# Mutations in a nanobody against an Actinomycetota peptidase S26 domain-containing protein

The nanobody covers a surface of β-strands and adjoining loops on its target, a peptidase S26 domain-containing protein from Actinomycetota. Its CDR3 loop pairs with one of these strands, backbone to backbone, while framework residues gather around a nearby target tryptophan.

Target sequence: MGRSAMGRRYATVLVEGRSMLPTYSPGDWLMARWGSYRLSTSTNWSAWILRSSTVKVGDVVVIERPEQPGVKYVKRISEIKGDSNQIFVLSDNPEGTDSRQWGWLPAISIVAKITGRVKRAR

Starting nanobody: EVQLVESGGGVVQPGRSLRLSCAASGFTISSYAMHWVRQAPGKGLEWIGNINALGKTNYNPSLKSLVTISRDDSTNTLYLQMNSLRAEDTAIYYCARDSFPGVGSSNVYVQDYWGKGTLVTVSS

Co-folded model of the target and the binder:
């Protein structure tokens, strides 16, 4: 059975800001898998089995902070506190706003995992 | 079920104007930001612009003088007006729904539903 007859668990993300430079530029199109994500603090076995529903350090995610409903950011997970279910996120651009200003975020802030760039037609 | 159906594409001569429609069903179009995106043959996606839930439009700066996005809430329909068409405007044109109303500030837009697209061919 497909992911949904009505819609997709995947969505496209259009980068507008500069906080992920040089990795992503304004105008870049990314593919994201929407859903709730668990934090990976486990062995390779656990990460392998649950890869589609987990995130780990180094993954790029779409976040929505509880303090800013409706506002979304693309950030990279820099650290995970598994025991308190929190993440520390950084912009790839050193001048970007991220956990250096916000502090640790609850894992529920993760609304999507970036899975790659949108492939171009050949 | 959410559906987006684009129409109005076809073969047009350079210099002409064309209006595309996107008929939405399964949701109220004025509750979301709505996007127009195009893809020329062999190229990547190019964002044209959007209209947010409050009716504010934003455009790709490279296309701003050539396009106008509008919405008719009574018919639940999104429009793209294109003027002074050129060969490089040949593309499949898609409408897409943002997952949000688009009235806050974000550094990304998110499209959770896409139409199938309508082909516009600009040919002399």

Every structure and binding outcome here is a computed prediction, not a measurement. Residues are numbered sequentially along each chain, rather than by an antibody convention. Each candidate is made from the running best, initially the starting nanobody, and compared with it.

## V108W

Binder Val108, in CDR3, rests against target Val13, Lys72 and Val74, and the mutation V108W enlarges it. The predicted outcome for binding is a decline. No reliable pose emerges, but an indole is plausibly too large for the space that valine fills.

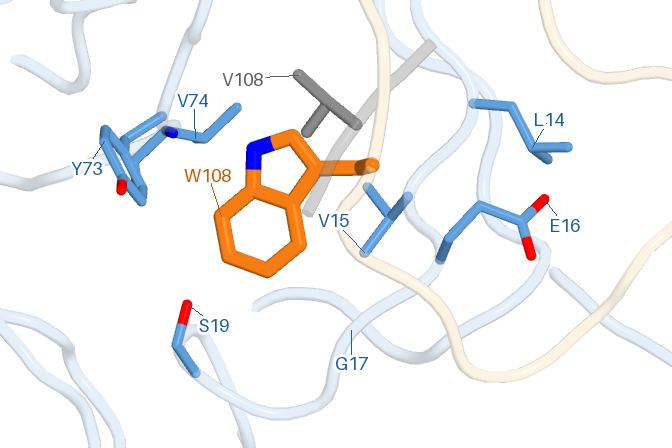
V108W, with the old side chain in gray, the new one in orange, and target residues including Leu14 and Val74 in blue. The close-ups each come from a single predicted structure, whose polar contacts are dashed; the description keeps to bonds found in a majority of the models.

## N107Y

N107Y replaces a CDR3 asparagine whose backbone pairs with target Glu16, Gly17 and Lys72. The asparagine also lies against target Tyr73 and hydrogen-bonds to Ser19 and the Val74 backbone. Relative to the running best, the candidate is predicted to bind worse. Its placement is uncertain, and the ring may not fit this polar site.

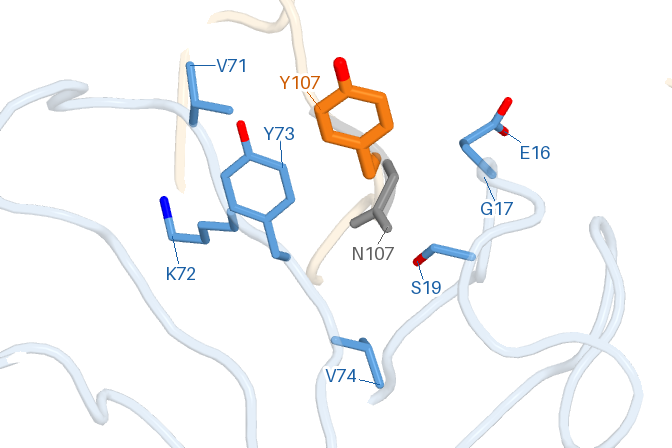
N107Y near target Ser19, Tyr73 and Val74.

## Y113N

Y113N removes a CDR3 ring that lies on target Gly7. Predicted binding suffers. The asparagine's contacts cannot be assigned, but it probably offers less packing surface to the backbone that glycine leaves exposed.

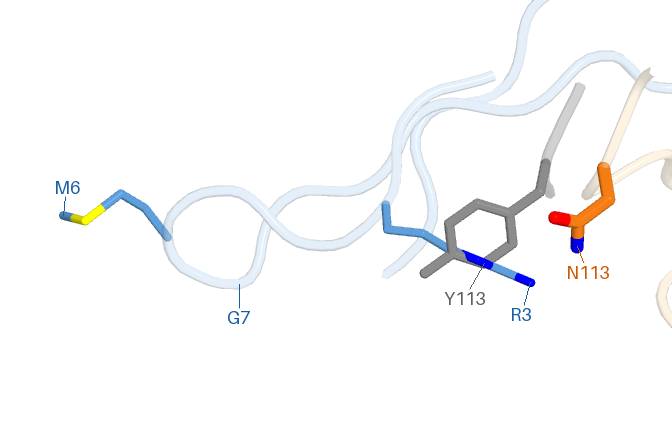
Y113N near target Arg3, Met6 and Gly7.

## S106N

Binder Ser106, in CDR3, sits against target Lys72 and hydrogen-bonds to its backbone. With S106N, modelled binding weakens. The complex has no dependable pose; the longer side chain may be unable to reproduce serine's close approach.

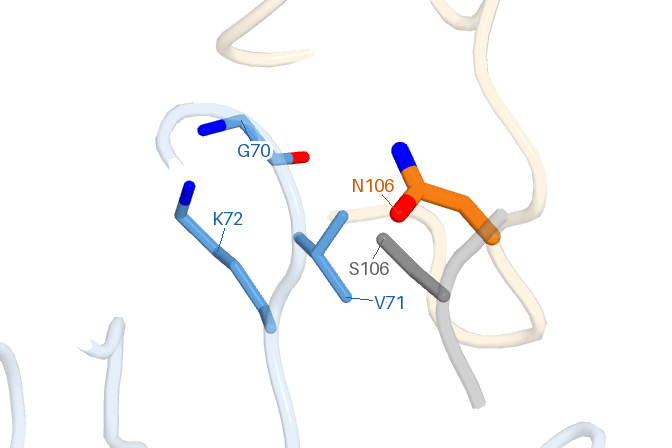
S106N laid onto the earlier design's pose, beside target Gly70, Val71 and Lys72.

## D112W

D112W puts a large aromatic group in place of a CDR3 aspartate that only grazes target Ala11. In complex with the target, this candidate is predicted to bind less favorably than the running best. It cannot be placed reliably, and the aspartate's faint contact does not explain the loss.

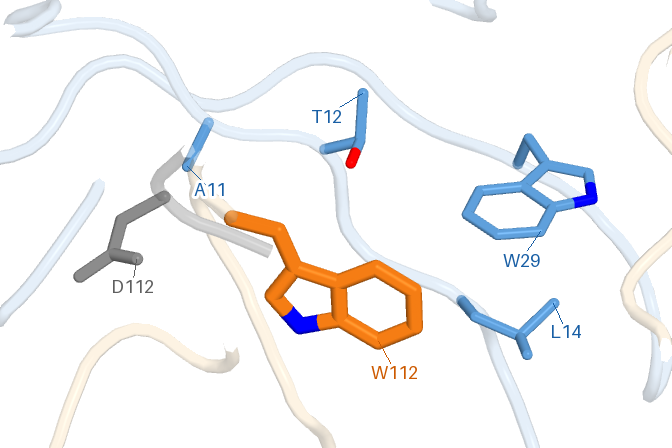
D112W laid onto the earlier design's pose, near target Ala11, Thr12 and Trp29.

## V108G

The mutation V108G removes the binder side chain that meets target Val13, Lys72 and Val74. The computed outcome is a decline in binding. The pose is unresolved, but glycine presumably gives up packing and loosens the strand. Together with V108W, this suggests a site suited to a medium-sized hydrophobic residue.

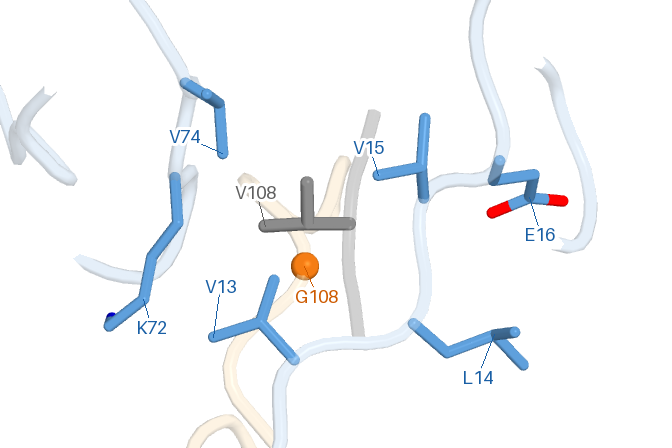
V108G laid onto the earlier design's pose, near target Val13, Lys72 and Val74.

## S106R

S106R puts a long, positive side chain where the binder's serine bonds to the backbone of target Lys72. The candidate is expected to bind worse than the running best. No trustworthy contacts emerge. As with asparagine, size is a likely problem, perhaps compounded here by repulsion from the lysine.

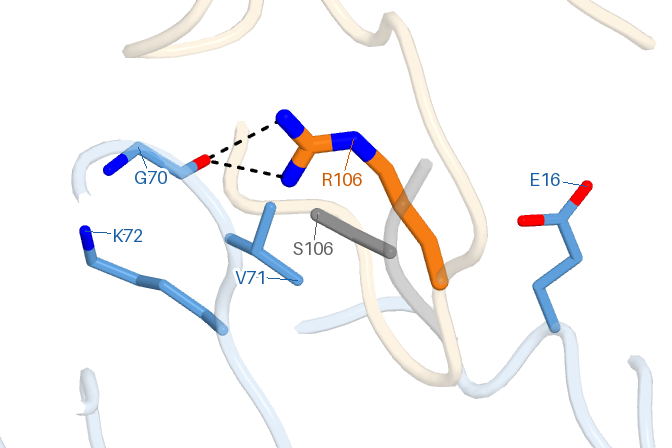
S106R near target Glu16, Val71 and Lys72.

## Q111W

Binder Gln111, in CDR3, pairs with the backbone of target Thr12, also hydrogen-bonds to that threonine, and leans on target Trp29. Under Q111W, predicted binding suffers. The model settles on no clear arrangement, possibly because a rigid indole crowds the paired strands.

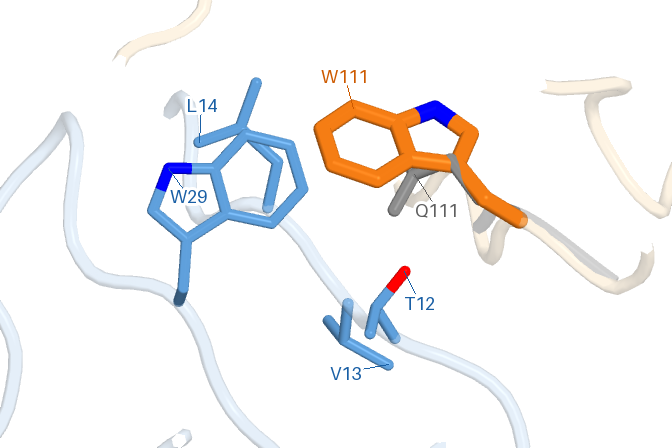
Q111W laid onto the earlier design's pose, near target Thr12, Leu14 and Trp29.

## N107D

N107D adds a negative charge, with little change in shape, to the binder residue held among target Glu16, Gly17, Ser19 and Lys72 through Val74. With this mutation, predicted binding improves greatly. Asp107 keeps the asparagine's hydrogen bonds and packing, and adds a salt bridge to target Lys75. The gain probably comes from pairing with that charge without disturbing the existing fit. N107D is carried forward in the running best.

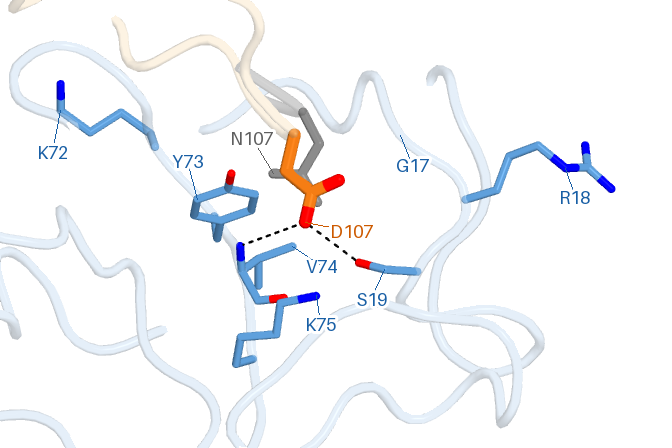
N107D near target Ser19, Tyr73, Val74 and Lys75.

## D107M

D107M swaps the binder aspartate that engages target Ser19 and Lys75 for a nonpolar residue. This candidate is predicted to bind far less favorably than the running best, and its pose is uncertain. Methionine cannot form the salt bridge and is a poor hydrogen-bond partner. Like the tyrosine result, this points to a need for a compact polar group.

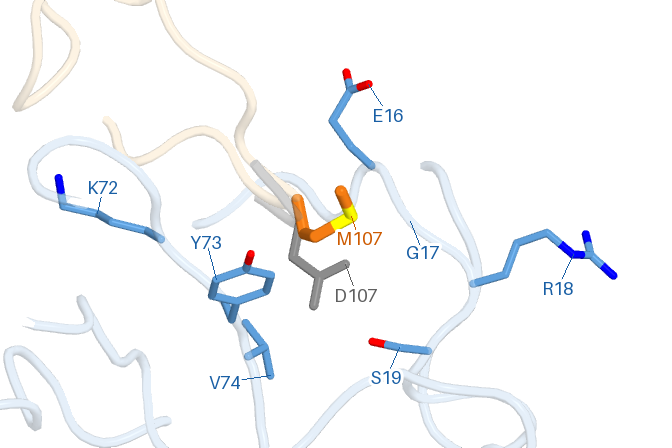
D107M near target Gly17, Ser19 and Tyr73.

## Y109I

Binder Tyr109, in CDR3, pairs with the backbone of target Leu14 and lies across Leu14 and Glu16. The mutation Y109I makes it aliphatic. The predicted outcome is a steep decline in binding. No firm pose results, but branched isoleucine may be unable to cover the surface that the flat ring spans.

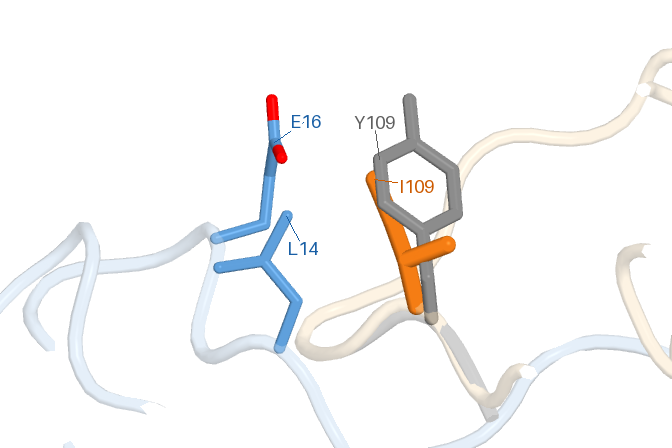
Y109I beside target Leu14 and Glu16.

## Q111M

Q111M replaces the binder glutamine that hydrogen-bonds to target Thr12 and, in the running best, presses against both Thr12 and Trp29. Relative to that design, the candidate is predicted to bind better.

Met111 loses the side-chain hydrogen bond but keeps the backbone pairing, and it nestles against target Leu14 and Trp29. Binder Val110 also gains contact with target Val13. A flexible nonpolar chain seems to suit this hydrophobic patch better than an amide or a bulky indole. Q111M joins N107D in the running best.

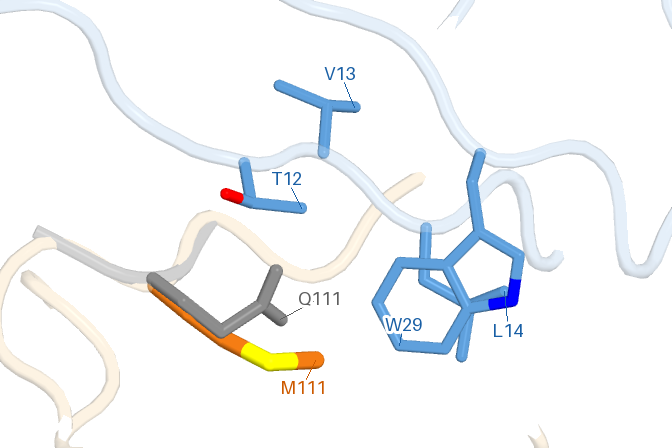
Q111M near target Thr12, Val13, Leu14 and Trp29.

## S105G

S105G trims a CDR3 serine that only brushes target Val71. Modelled binding is essentially unaffected. Gly105 makes glancing contact with target Val71 and Tyr73, which suggests that neither serine nor glycine contributes much here. The mutation is not kept.

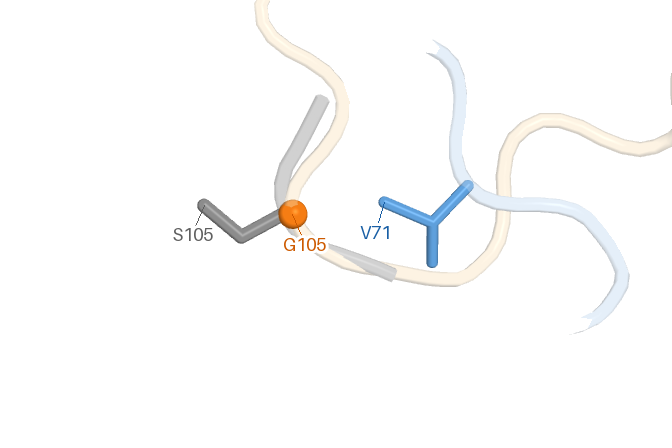
S105G beside target Val71.

## I29V

Binder Ile29 lies in CDR1 and has no persistent contact with the target. With I29V, predicted binding holds about steady. Valine is likewise unengaged, so this conservative change probably leaves the interface alone. The running best retains isoleucine.

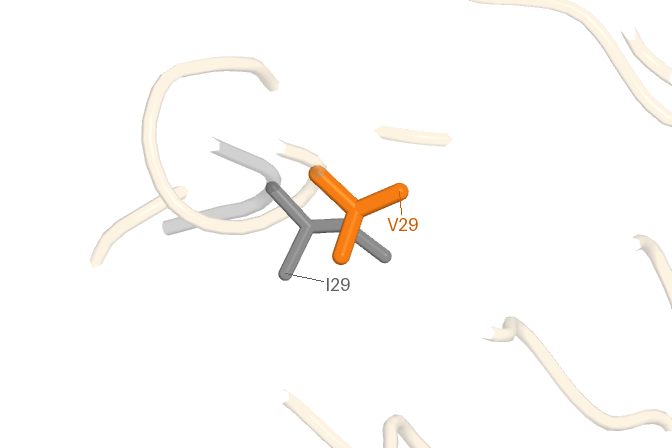
I29V, with no target residue close enough to be drawn.

## F100Y

F100Y adds a hydroxyl to a CDR3 ring that now contacts target Trp34, Glu64 and Lys72. The candidate is expected to bind about as favorably as the running best. Tyr100 stays against Glu64 and Lys72 and gains a hydrogen bond to Glu64, but loses the Trp34 contact. These changes may offset each other, and the mutation is not carried forward.

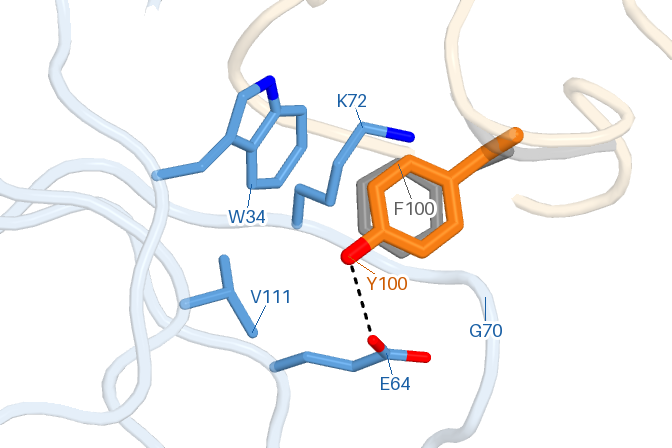
F100Y near target Trp34, Glu64 and Lys72.

## S106R with N107D and Q111M

S106R is now made in the doubly mutated binder, where Ser106 still bonds to the backbone of target Lys72. The predicted outcome for binding is again a decline. Arg106 loses that bond and only skims target Glu16, Gly17 and Lys72, while binder Phe100 loses its packing against target Glu64. Arginine appears too large to sit where serine does.

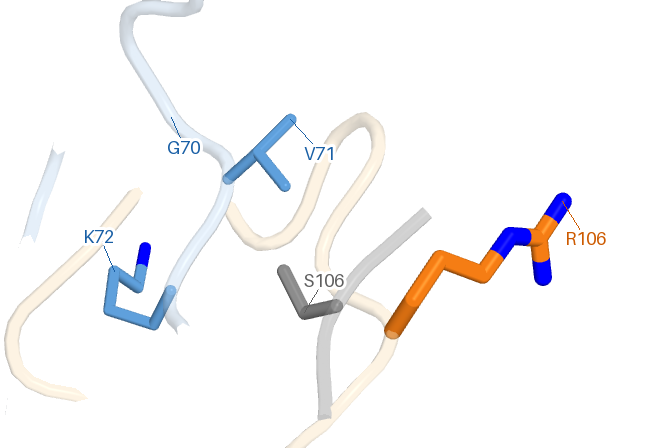
S106R beside target Gly70, Val71 and Lys72.

## D98L

D98L replaces a CDR3 aspartate that forms a salt bridge with target Lys72. Relative to the running best, the candidate is predicted to bind far worse. Its contacts cannot be established, but leucine likely deprives the lysine of a countercharge in a region closely covered by CDR3.

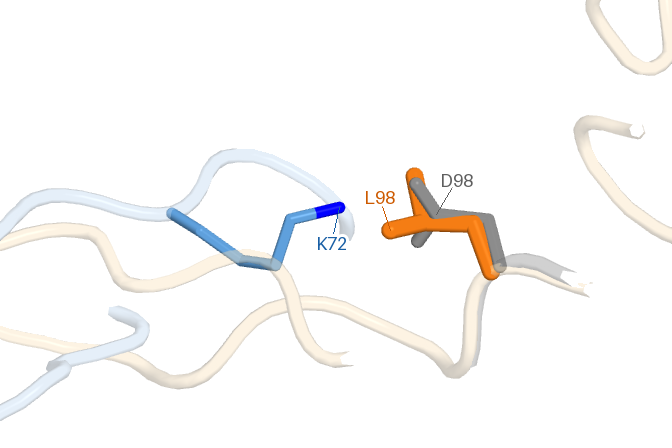
D98L laid onto the earlier design's pose, beside target Lys72.

## F100G

F100G removes the binder ring that rests on target Trp34, Glu64 and Lys72. Computed binding improves. Gly100 scarcely reaches Lys72, but binder Ser99 gains a hydrogen bond to that lysine, and binder Asp112 now meets target Trp34. Less bulk or more backbone freedom may let the rest of CDR3 settle more favorably. F100G is carried forward.

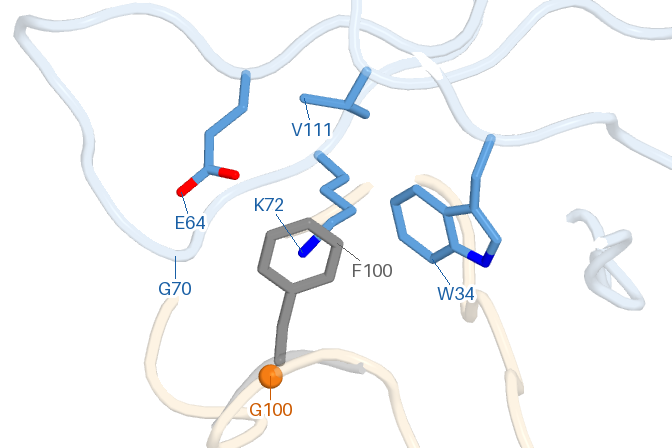
F100G near target Trp34, Glu64 and Lys72.

## N107D, Q111M and F100G together

The best design overall carries N107D, Q111M and F100G. It is predicted to bind far better than the starting nanobody, and its interface is modelled with confidence.

Final nanobody: EVQLVESGGGVVQPGRSLRLSCAASGFTISSYAMHWVRQAPGKGLEWIGNINALGKTNYNPSLKSLVTISRDDSTNTLYLQMNSLRAEDTAIYYCARDSGPGVGSSDVYVMDYWGKGTLVTVSS

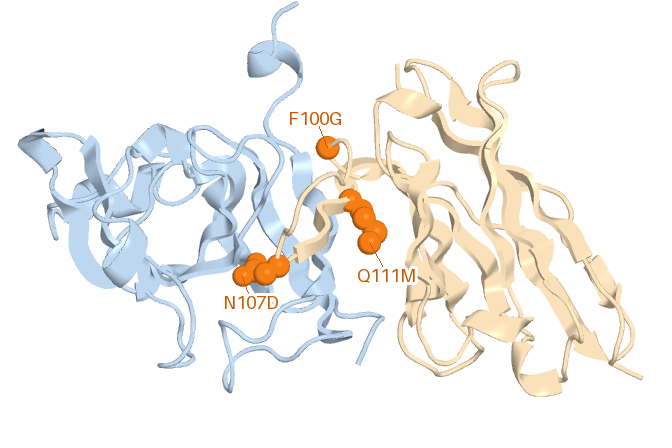
The final complex, with the target in pale blue, the binder in pale orange, and the side chains that differ from the start as orange spheres.

## What the predictions favor on this target

The predictions favor a CDR3 whose backbone pairs with the target at binder positions 107, 109 and 111. Around target Trp29, framework residues Val37, Leu45, Trp47 and Trp114 supply hydrophobic packing, although no mutation tests them.

The preferred binder side chains are a small serine at 106, a compact acid at 107 facing target Lys75, valine at 108, aromatic tyrosine at 109 and 113, and flexible, nonpolar methionine at 111. Binder Asp98 is worth keeping as a partner for target Lys72. At binder position 100, glycine is favored over an aromatic ring, apparently because other CDR3 residues gain contacts.

The predictions argue against large side chains at binder positions 106 and 107, tryptophan at 108, 111 or 112, glycine at 108, and nonpolar replacements for the acids at 98 and 107.